Engineer: The target is a colicin D C-terminal domain-containing protein from Nostocales, possibly just one domain of it.

Target sequence: MTIKYSNKQLLKKFKHAADFGLTGDFNPQRIPEWKNALEAHRISSETLEIMGTFRGRQVIHYFDPKTKLNAIYSEDKDFITAWKLSTQQIQQLETTGNLGGG

Starting nanobody, numbered sequentially along the chain: QVQLVESGGGLVQAGGSLRLSCAASGNIFDGKLVGWYRQTPGSQRELVATILREDYDDAGNTNYVDSVKGRFTISGDNAKNTVYLQMSSLKPEDTAVYYCNLVDANDILGKLYNYWGQGTQVTVSS

Backbone model:
């Protein structure tokens, strides 16, 4: 059960990379840096694994309450998206396990 | 083997607009990351914008450097095997040779399938 990061999905979600400390302009050569930041977050001992939904689909959330960062993967372990959650999104995730309307 | 030909460059006054075209031989857009880069003499080639052409309905298929956001738009027309860079509100610092680049999205760091055009000059007068 190997986590999968497609380059296409990493490209589409690079708009969130600044939340994970990747400041500055986009460049395709930064995709490995983005992947590494996501993986470091996912495996961190501070990160909680939460089973739930995202936009009505079953997913796995990897949420760090201190940084407020959440990374979302499908049940098949494909990377979907990641960003720094708002207070309301944290409340929703912690109470229901669901984001993006269930 | 793919040939990329840029066109649409020229001399324009500050505040003006140009549309660059990158035309390709063959069906280049399926599964590809297409980019516009620019270069001034004595500097490295710098990224301007990219478009990922597999995902026409996904709003996340384009990326821009901050210096051109809101002024430049990258788009494509698969029927014409062409990618465009619409440039608006041009500034003298946009003066450069503009190059079209194509790489396989599954190997965006690889060197084997990395194609460049010959470039088109854009000159923005103050």
């Amino acid at each position: 059960m190997t986590i999968k990061y497609s380059n296409k999905q990493l490209l589409k979600k690079f708009k969130h990379a600044a939340d994970f400390g990747l400041t500055g302009d986009f460049n395709p050569q930064r995709i490995p840096e983005w992947k590494n930041a996501l993986e470091a977050h996912r495996i961190s001992s501070e990160t909680l694994e939460i089973m739930g939904t995202f936009r009505g689909r079953q997913v796995i959330h990897y949420f760090d309450p201190k940084t407020k960062l959440n990374a979302i993967y499908s049940e098949d372990k494909d990377f979907i998206t990641a960003w720094k959650l708002s207070t309301q999104q944290i409340q929703q995730l912690e109470t229901t396990g669901n984001l993006g309307g269930g | 083997q793919v040939q990329l030909v840029e066109s649409g460059g020229g001399l324009v006054q500050a505040g003006g607009s140009l549309r660059l075209s990158c035309a390709a031989s063959g069906n280049i857009f399926d599964g590809k990351l297409v980019g516009w880069y620019r270069q001034t003499p004595g500097s490295q080639r710098e990224l301007v914008a990219t478009i990922l052409r597999e995902d026409y309905d996904d709003a996340g298929n384009t990326n821009y450097v901050d210096s051109v956001k809101g002024r430049f738009t990258i788009s494509g027309d698969n029927a014409k095997n062409t990618v465009y860079l619409q440039m608006s509100s041009l500034k003298p610092e946009d003066t450069a040779v503009y190059y079209c680049n194509l790489v396989d999205a599954n190997d965006i760091l690889g060197k084997l399938y990395n194609y460049w055009g010959q470039g088109t000059q854009v000159t923005v007068s103050s």

Analyst: Every structure and binding effect here is a computer prediction, not a measurement.

Engineer: The first round changes the binder's Ile108 to Gln. This CDR3 isoleucine rests against the target's Pro28 and Ile31.

Analyst: That is a large predicted loss, with no reliable pose. Proline and isoleucine offer a greasy surface, which a polar amide probably suits poorly. The starting sequence remains the working design.

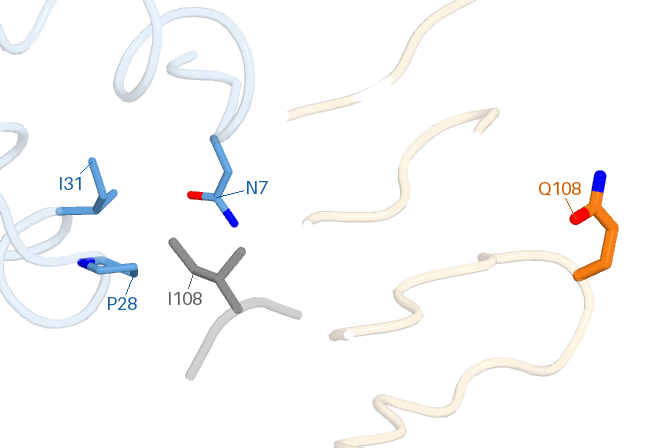
Ile108 to Gln overlaid on the earlier pose near Asn7, Pro28 and Ile31, with the old side chain gray, the new one orange and target residues blue. These views use one predicted model apiece and draw its polar contacts as dashes; the text counts only contacts that most of the models share.

Engineer: What about Asn106 to Lys, also in CDR3? The asparagine only grazes the target's Asn7.

Analyst: The variant is far less likely to bind, by the model, and its placement is uncertain. A positive charge near the target's Lys8 could be unwelcome, but so slight an original contact explains little.

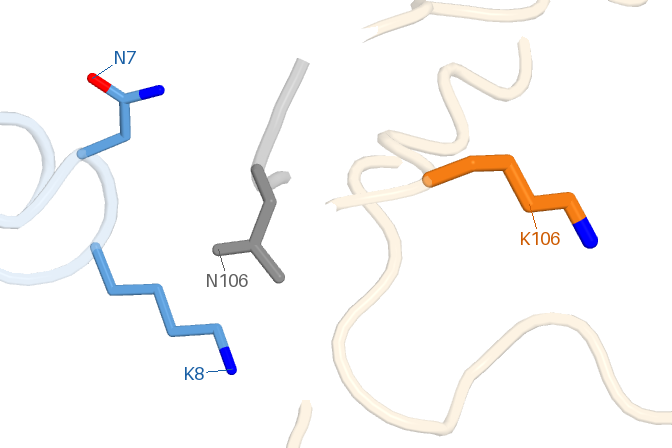
Asn106 to Lys overlaid on the earlier pose, near target Asn7 and Lys8.

Engineer: And Ile108 to Glu, at the contact with the target's Pro28 and Ile31?

Analyst: It is predicted to weaken binding greatly, and no dependable complex emerges. Stripping water from a carboxylate is costly, and those nonpolar partners presumably offer nothing in return.

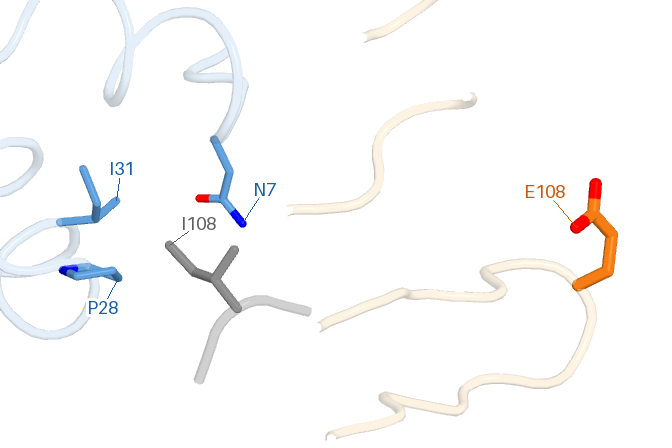
Ile108 to Glu overlaid on the earlier pose, near target Asn7, Pro28 and Ile31.

Engineer: Next door in CDR3, Leu109 lies against the target's Gln29 and Pro32. How does Leu109 to Trp fare?

Analyst: The predicted loss is large, and the model cannot settle on a pose. The rigid indole may be the wrong shape for this spot.

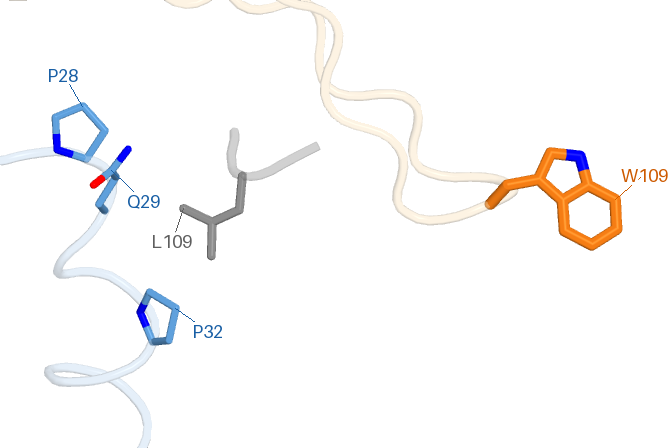
Leu109 to Trp overlaid on the earlier pose, near target Pro28, Gln29 and Pro32.

Engineer: Now Asp55 to Gln in CDR2. The aspartate has no lasting contact with the target.

Analyst: A predicted gain, so Gln55 enters the working design. The glutamine makes no lasting contact either, and the binder's Ile108 loses touch with the target's Pro28. The contacts don't explain the gain, though removing a charge from this acidic loop might alter its shape.

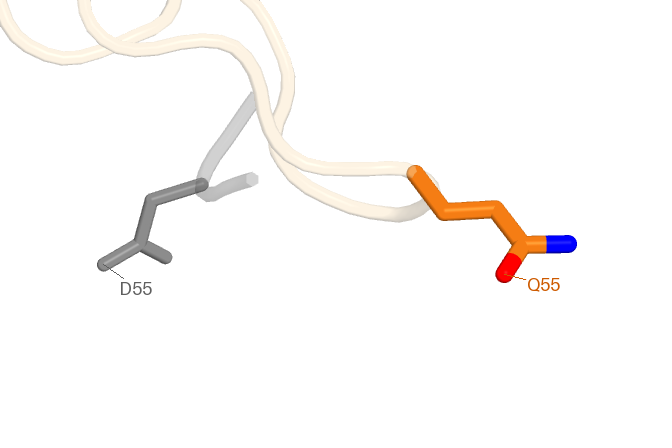
Asp55 to Gln with the old binder overlaid on the new pose, and no target residue near enough to draw.

Engineer: With Gln55 in place, what does Asn106 to His do to the faint contact with the target's Asn7?

Analyst: Binding is predicted to weaken sharply, leaving no trustworthy pose. Histidine is mostly neutral, so charge is unlikely to be the whole problem here. Asparagine may help shape CDR3.

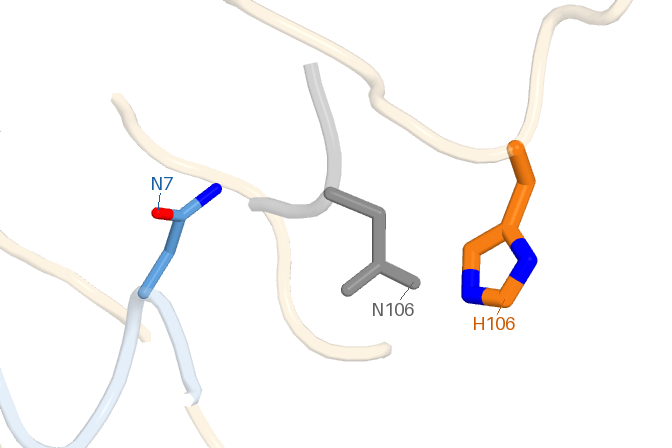
Asn106 to His overlaid on the earlier pose, near target Asn7.

Engineer: In CDR2, Leu52 leans on the target's Lys8. What about Leu52 to Gln?

Analyst: By the model, this variant is much less likely to bind, and its position is unresolved. Lysine has a hydrocarbon stem beneath its charge, which leucine probably covers better than glutamine.

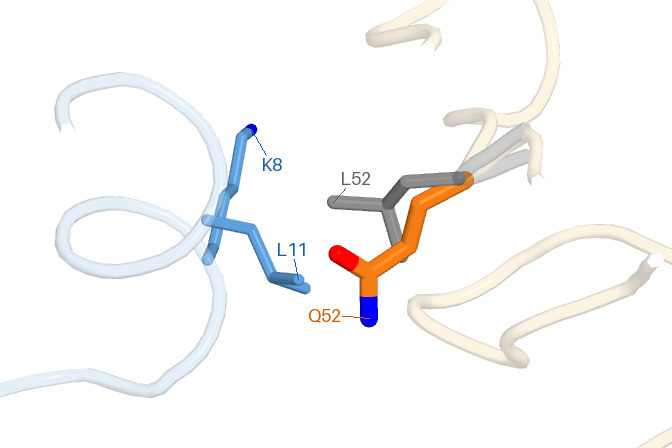
Leu52 to Gln overlaid on the earlier pose, near target Lys8 and Leu11.

Engineer: Then Thr50 to Ile, where the CDR2 threonine sits against the target's Phe26.

Analyst: A large predicted loss. Ile50 keeps Phe26 and reaches the target's Leu11, while the binder's Leu47 picks up the target's Asn27. Those added contacts don't account for a loss; perhaps the site needs threonine's smaller size or its hydroxyl.

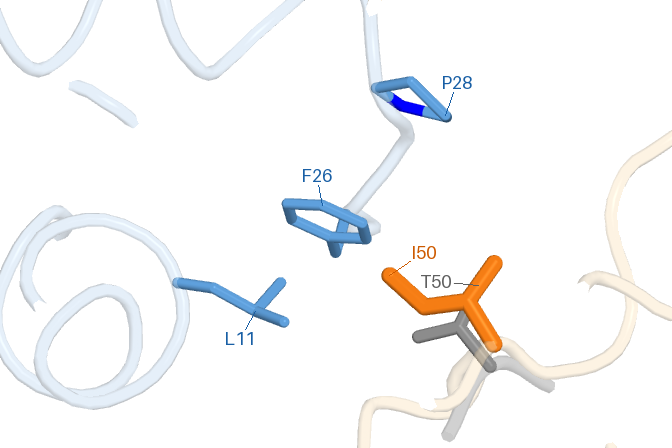
Thr50 to Ile beside target Leu11, Phe26 and Pro28.

Engineer: Glu54 in CDR2 lies along the target's Lys8 and forms a salt bridge with it. What happens with Glu54 to Gly?

Analyst: The edit is predicted to weaken binding severely, with no credible pose. Glycine removes the charge pairing and may loosen the loop, and either could matter.

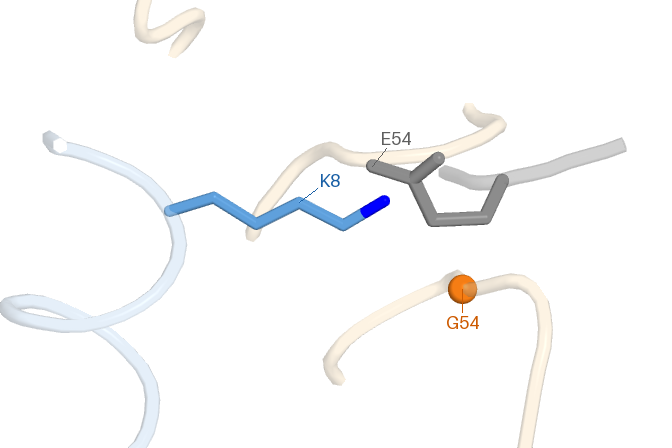
Glu54 to Gly beside target Lys8.

Engineer: Back at the leucine touching the target's Lys8, how about Leu52 to Trp?

Analyst: The model makes this far less likely to bind. Tryptophan spans the target's Lys8, Leu11 and Lys12, but the pose shifts. The binder's Leu47 gains a backbone hydrogen bond and packing with the target's Asp25, and its Asn61 bonds to the target's Lys15. Meanwhile, binder Leu47 and Thr50 leave target Phe26, and binder Leu33 leaves target Pro28. The bulky ring seems to pry the binder off that hydrophobic patch.

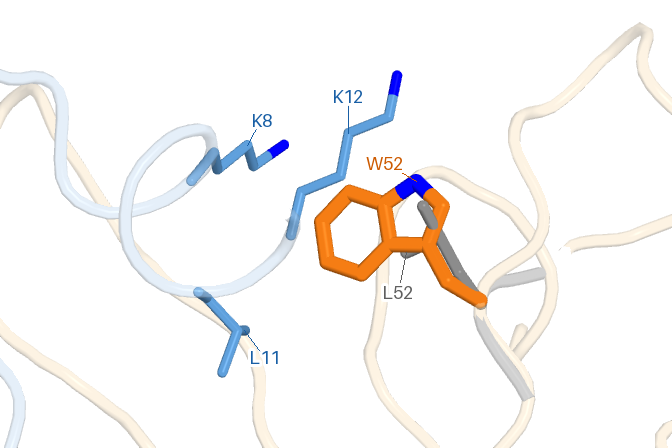
Leu52 to Trp with the old binder overlaid on the new pose, beside target Lys8, Leu11 and Lys12.

Engineer: And Leu52 to Glu, at that same contact with the target's Lys8?

Analyst: The result is a large predicted loss. The binder adopts a different pose, with Glu52 against the target's Lys12 instead. Together with glutamine and tryptophan, this suggests the position needs a nonpolar side chain of moderate size, despite the nearby lysines.

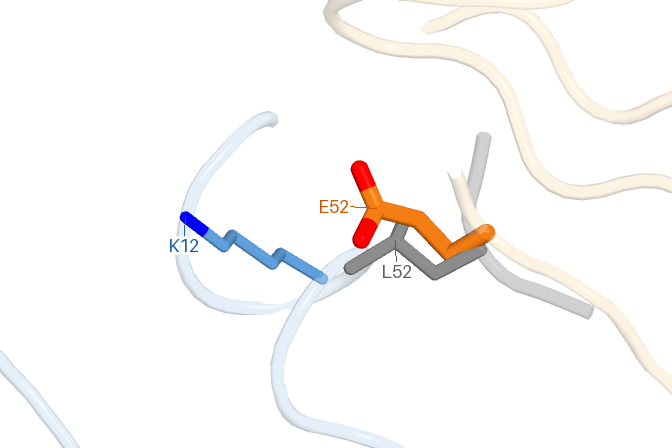
Leu52 to Glu with the old binder overlaid on the new pose, beside target Lys12.

Engineer: In the working design, Ile108 now touches the target's Asn7 and Ile31. What about Ile108 to Leu?

Analyst: It is predicted to strengthen binding, and Leu108 joins Gln55 in the working design. Leucine keeps both partners and adds the target's Leu11. It branches farther from the backbone, which probably lets the same greasy volume fit better.

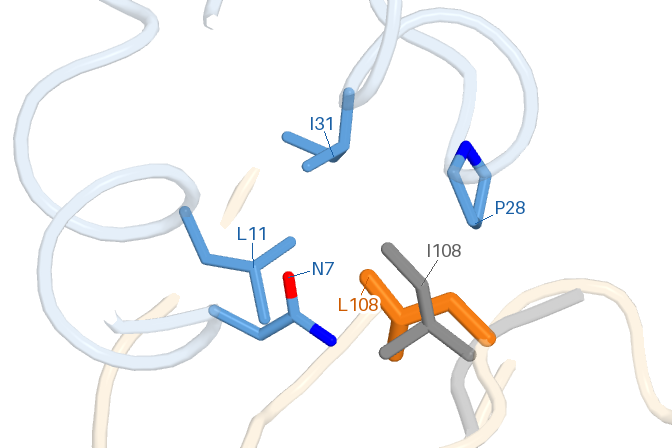
Ile108 to Leu beside target Asn7, Leu11, Pro28 and Ile31.

Engineer: From there, Leu108 to Phe, with the leucine nestled among the target's Asn7, Leu11 and Ile31?

Analyst: The predicted loss is steep. The ring keeps those partners and adds the target's Pro28, but the pose moves. The binder's Asn61 and Asn63 lose their hydrogen bonds to the backbone of the target's Lys8 and Leu11, respectively. Extra bulk here apparently disturbs the fit elsewhere.

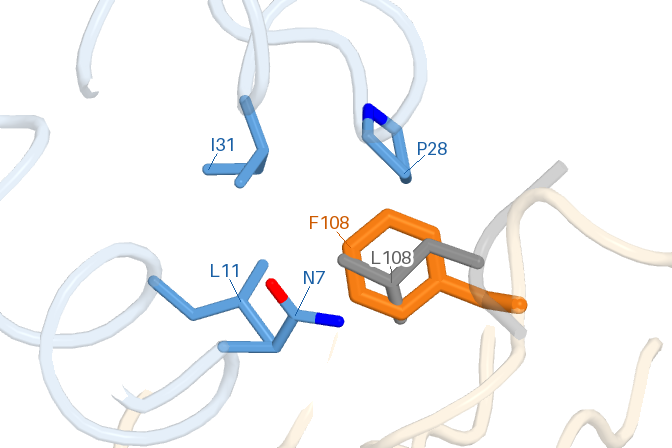
Leu108 to Phe beside target Asn7, Leu11, Pro28 and Ile31.

Engineer: In CDR1, Leu33 meets the target's Leu11 and Pro28. What does Leu33 to Val do?

Analyst: It makes the design less likely to bind, by the model. Valine only brushes Leu11 and misses Pro28. The binder's Leu52 and Glu54 gain packing and a salt bridge, respectively, with the target's Lys12. However, Glu54 stops packing against the target's Lys8, and the binder's Asn61 loses its bond to that residue's backbone. Valine is probably too short to fill the space.

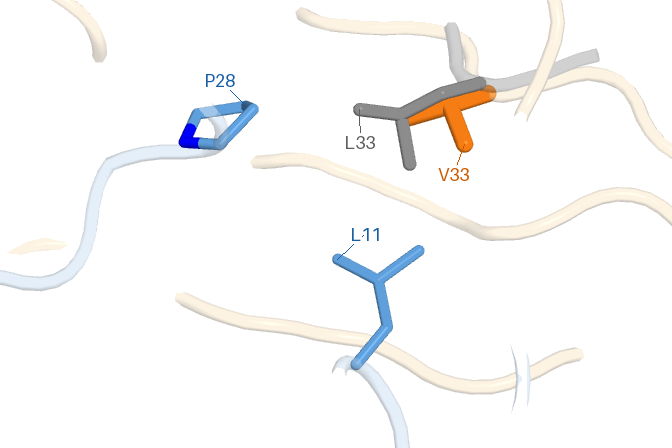
Leu33 to Val beside target Leu11 and Pro28.

Engineer: How about Leu108 to Tyr, replacing the leucine against the target's Asn7, Leu11 and Ile31?

Analyst: Predicted binding falls a long way, and no convincing pose appears. Tyrosine brings both bulk and a polar group, each of which seems unwelcome here.

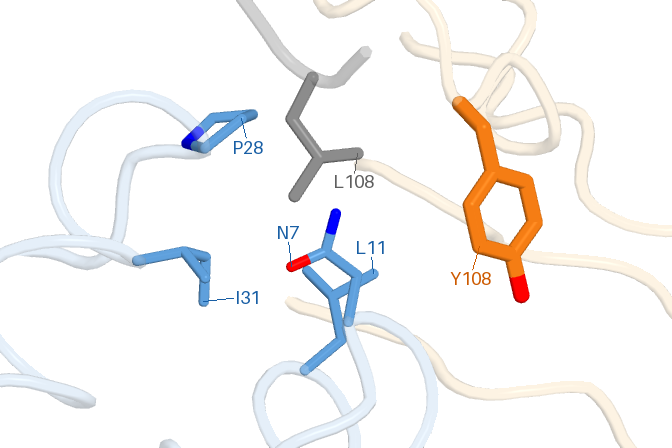
Leu108 to Tyr overlaid on the earlier pose, near target Asn7, Leu11, Pro28 and Ile31.

Engineer: Leu109 now contacts just the target's Gln29. And Leu109 to Thr?

Analyst: That brings a large predicted loss and an uncertain placement. Since both the smaller threonine and the larger tryptophan lose, leucine's size and shape may matter more than its modest contact suggests.

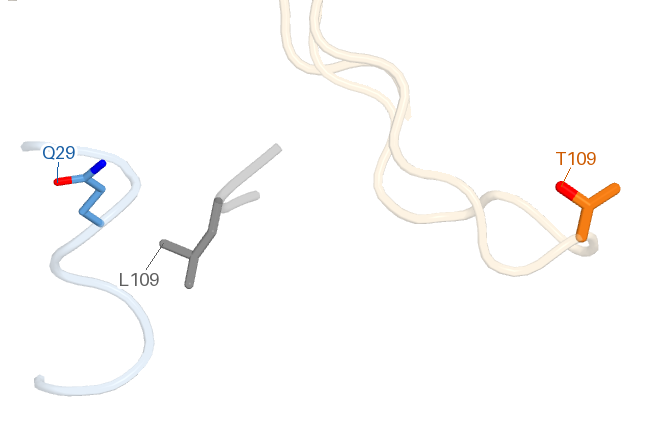
Leu109 to Thr overlaid on the earlier pose, near target Gln29.

Engineer: What about Glu54 to Asp, where the glutamate packs and pairs its charge with the target's Lys8?

Analyst: Predicted binding is essentially unchanged, and the working design keeps Glu54. Aspartate gives up the packing but holds the salt bridge. Set beside glycine, this suggests the charge matters more than the length.

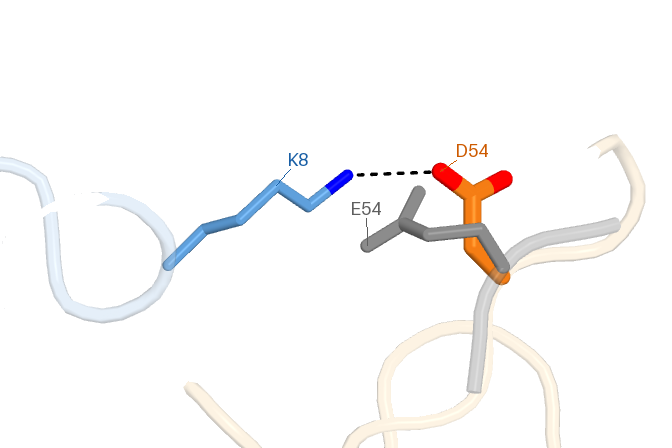
Glu54 to Asp beside target Lys8.

Engineer: Then Asn106 to Leu, at the glancing contact with the target's Asn7?

Analyst: It is predicted to weaken binding heavily, without a reliable pose. Charged, aromatic and aliphatic replacements all lose here, which hints at a structural role for asparagine that the contacts don't reveal.

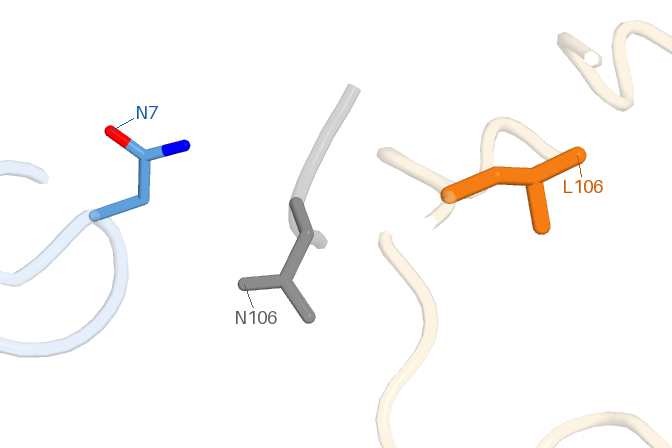
Asn106 to Leu overlaid on the earlier pose, near target Asn7.

Engineer: Which design is best overall?

Analyst: The one carrying Asp55 to Gln and Ile108 to Leu. It is a predicted gain over the start, with moderate confidence in the interface.

Final sequence: QVQLVESGGGLVQAGGSLRLSCAASGNIFDGKLVGWYRQTPGSQRELVATILREQYDDAGNTNYVDSVKGRFTISGDNAKNTVYLQMSSLKPEDTAVYYCNLVDANDLLGKLYNYWGQGTQVTVSS

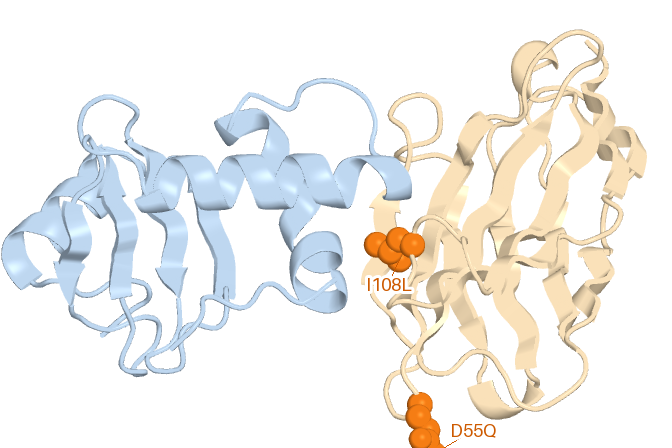
The whole final complex, with the target pale blue, the binder pale orange and the changed side chains as orange spheres.

Engineer: So what does this target want from a binder?

Analyst: The predictions favor medium-sized aliphatic side chains over its helical face and the neighboring loop. Binder Leu33 covers target Leu11 and Pro28, Leu52 covers target Lys8 and Leu11, Leu108 fits among target Asn7, Leu11 and Ile31, and Leu109 meets target Gln29. The binder's small Thr50 sits against target Phe26 and Pro28.

They also favor an acid, Glu or Asp, at binder position 54 to pair with target Lys8. Away from the main contacts, they prefer Gln to Asp at binder position 55 and keep Asn106, for unclear reasons.

Other modelled contacts are untested by edits. In the framework, Leu47 touches target Phe26, Asn61 and Asn63 hydrogen-bond to the backbone of target Lys8 and Leu11, and Val65 and Asp66 meet target Asp25. In CDR3, Ala105 makes a backbone hydrogen bond with target Asn7.

The predictions argue against polar or charged side chains at binder positions 52 and 108, large rings at 52, 108 and 109, shortening 33 or 109, isoleucine at 50 and glycine at 54. They favor a snug fit that preserves the pose, since added contacts can still come with weaker predicted binding.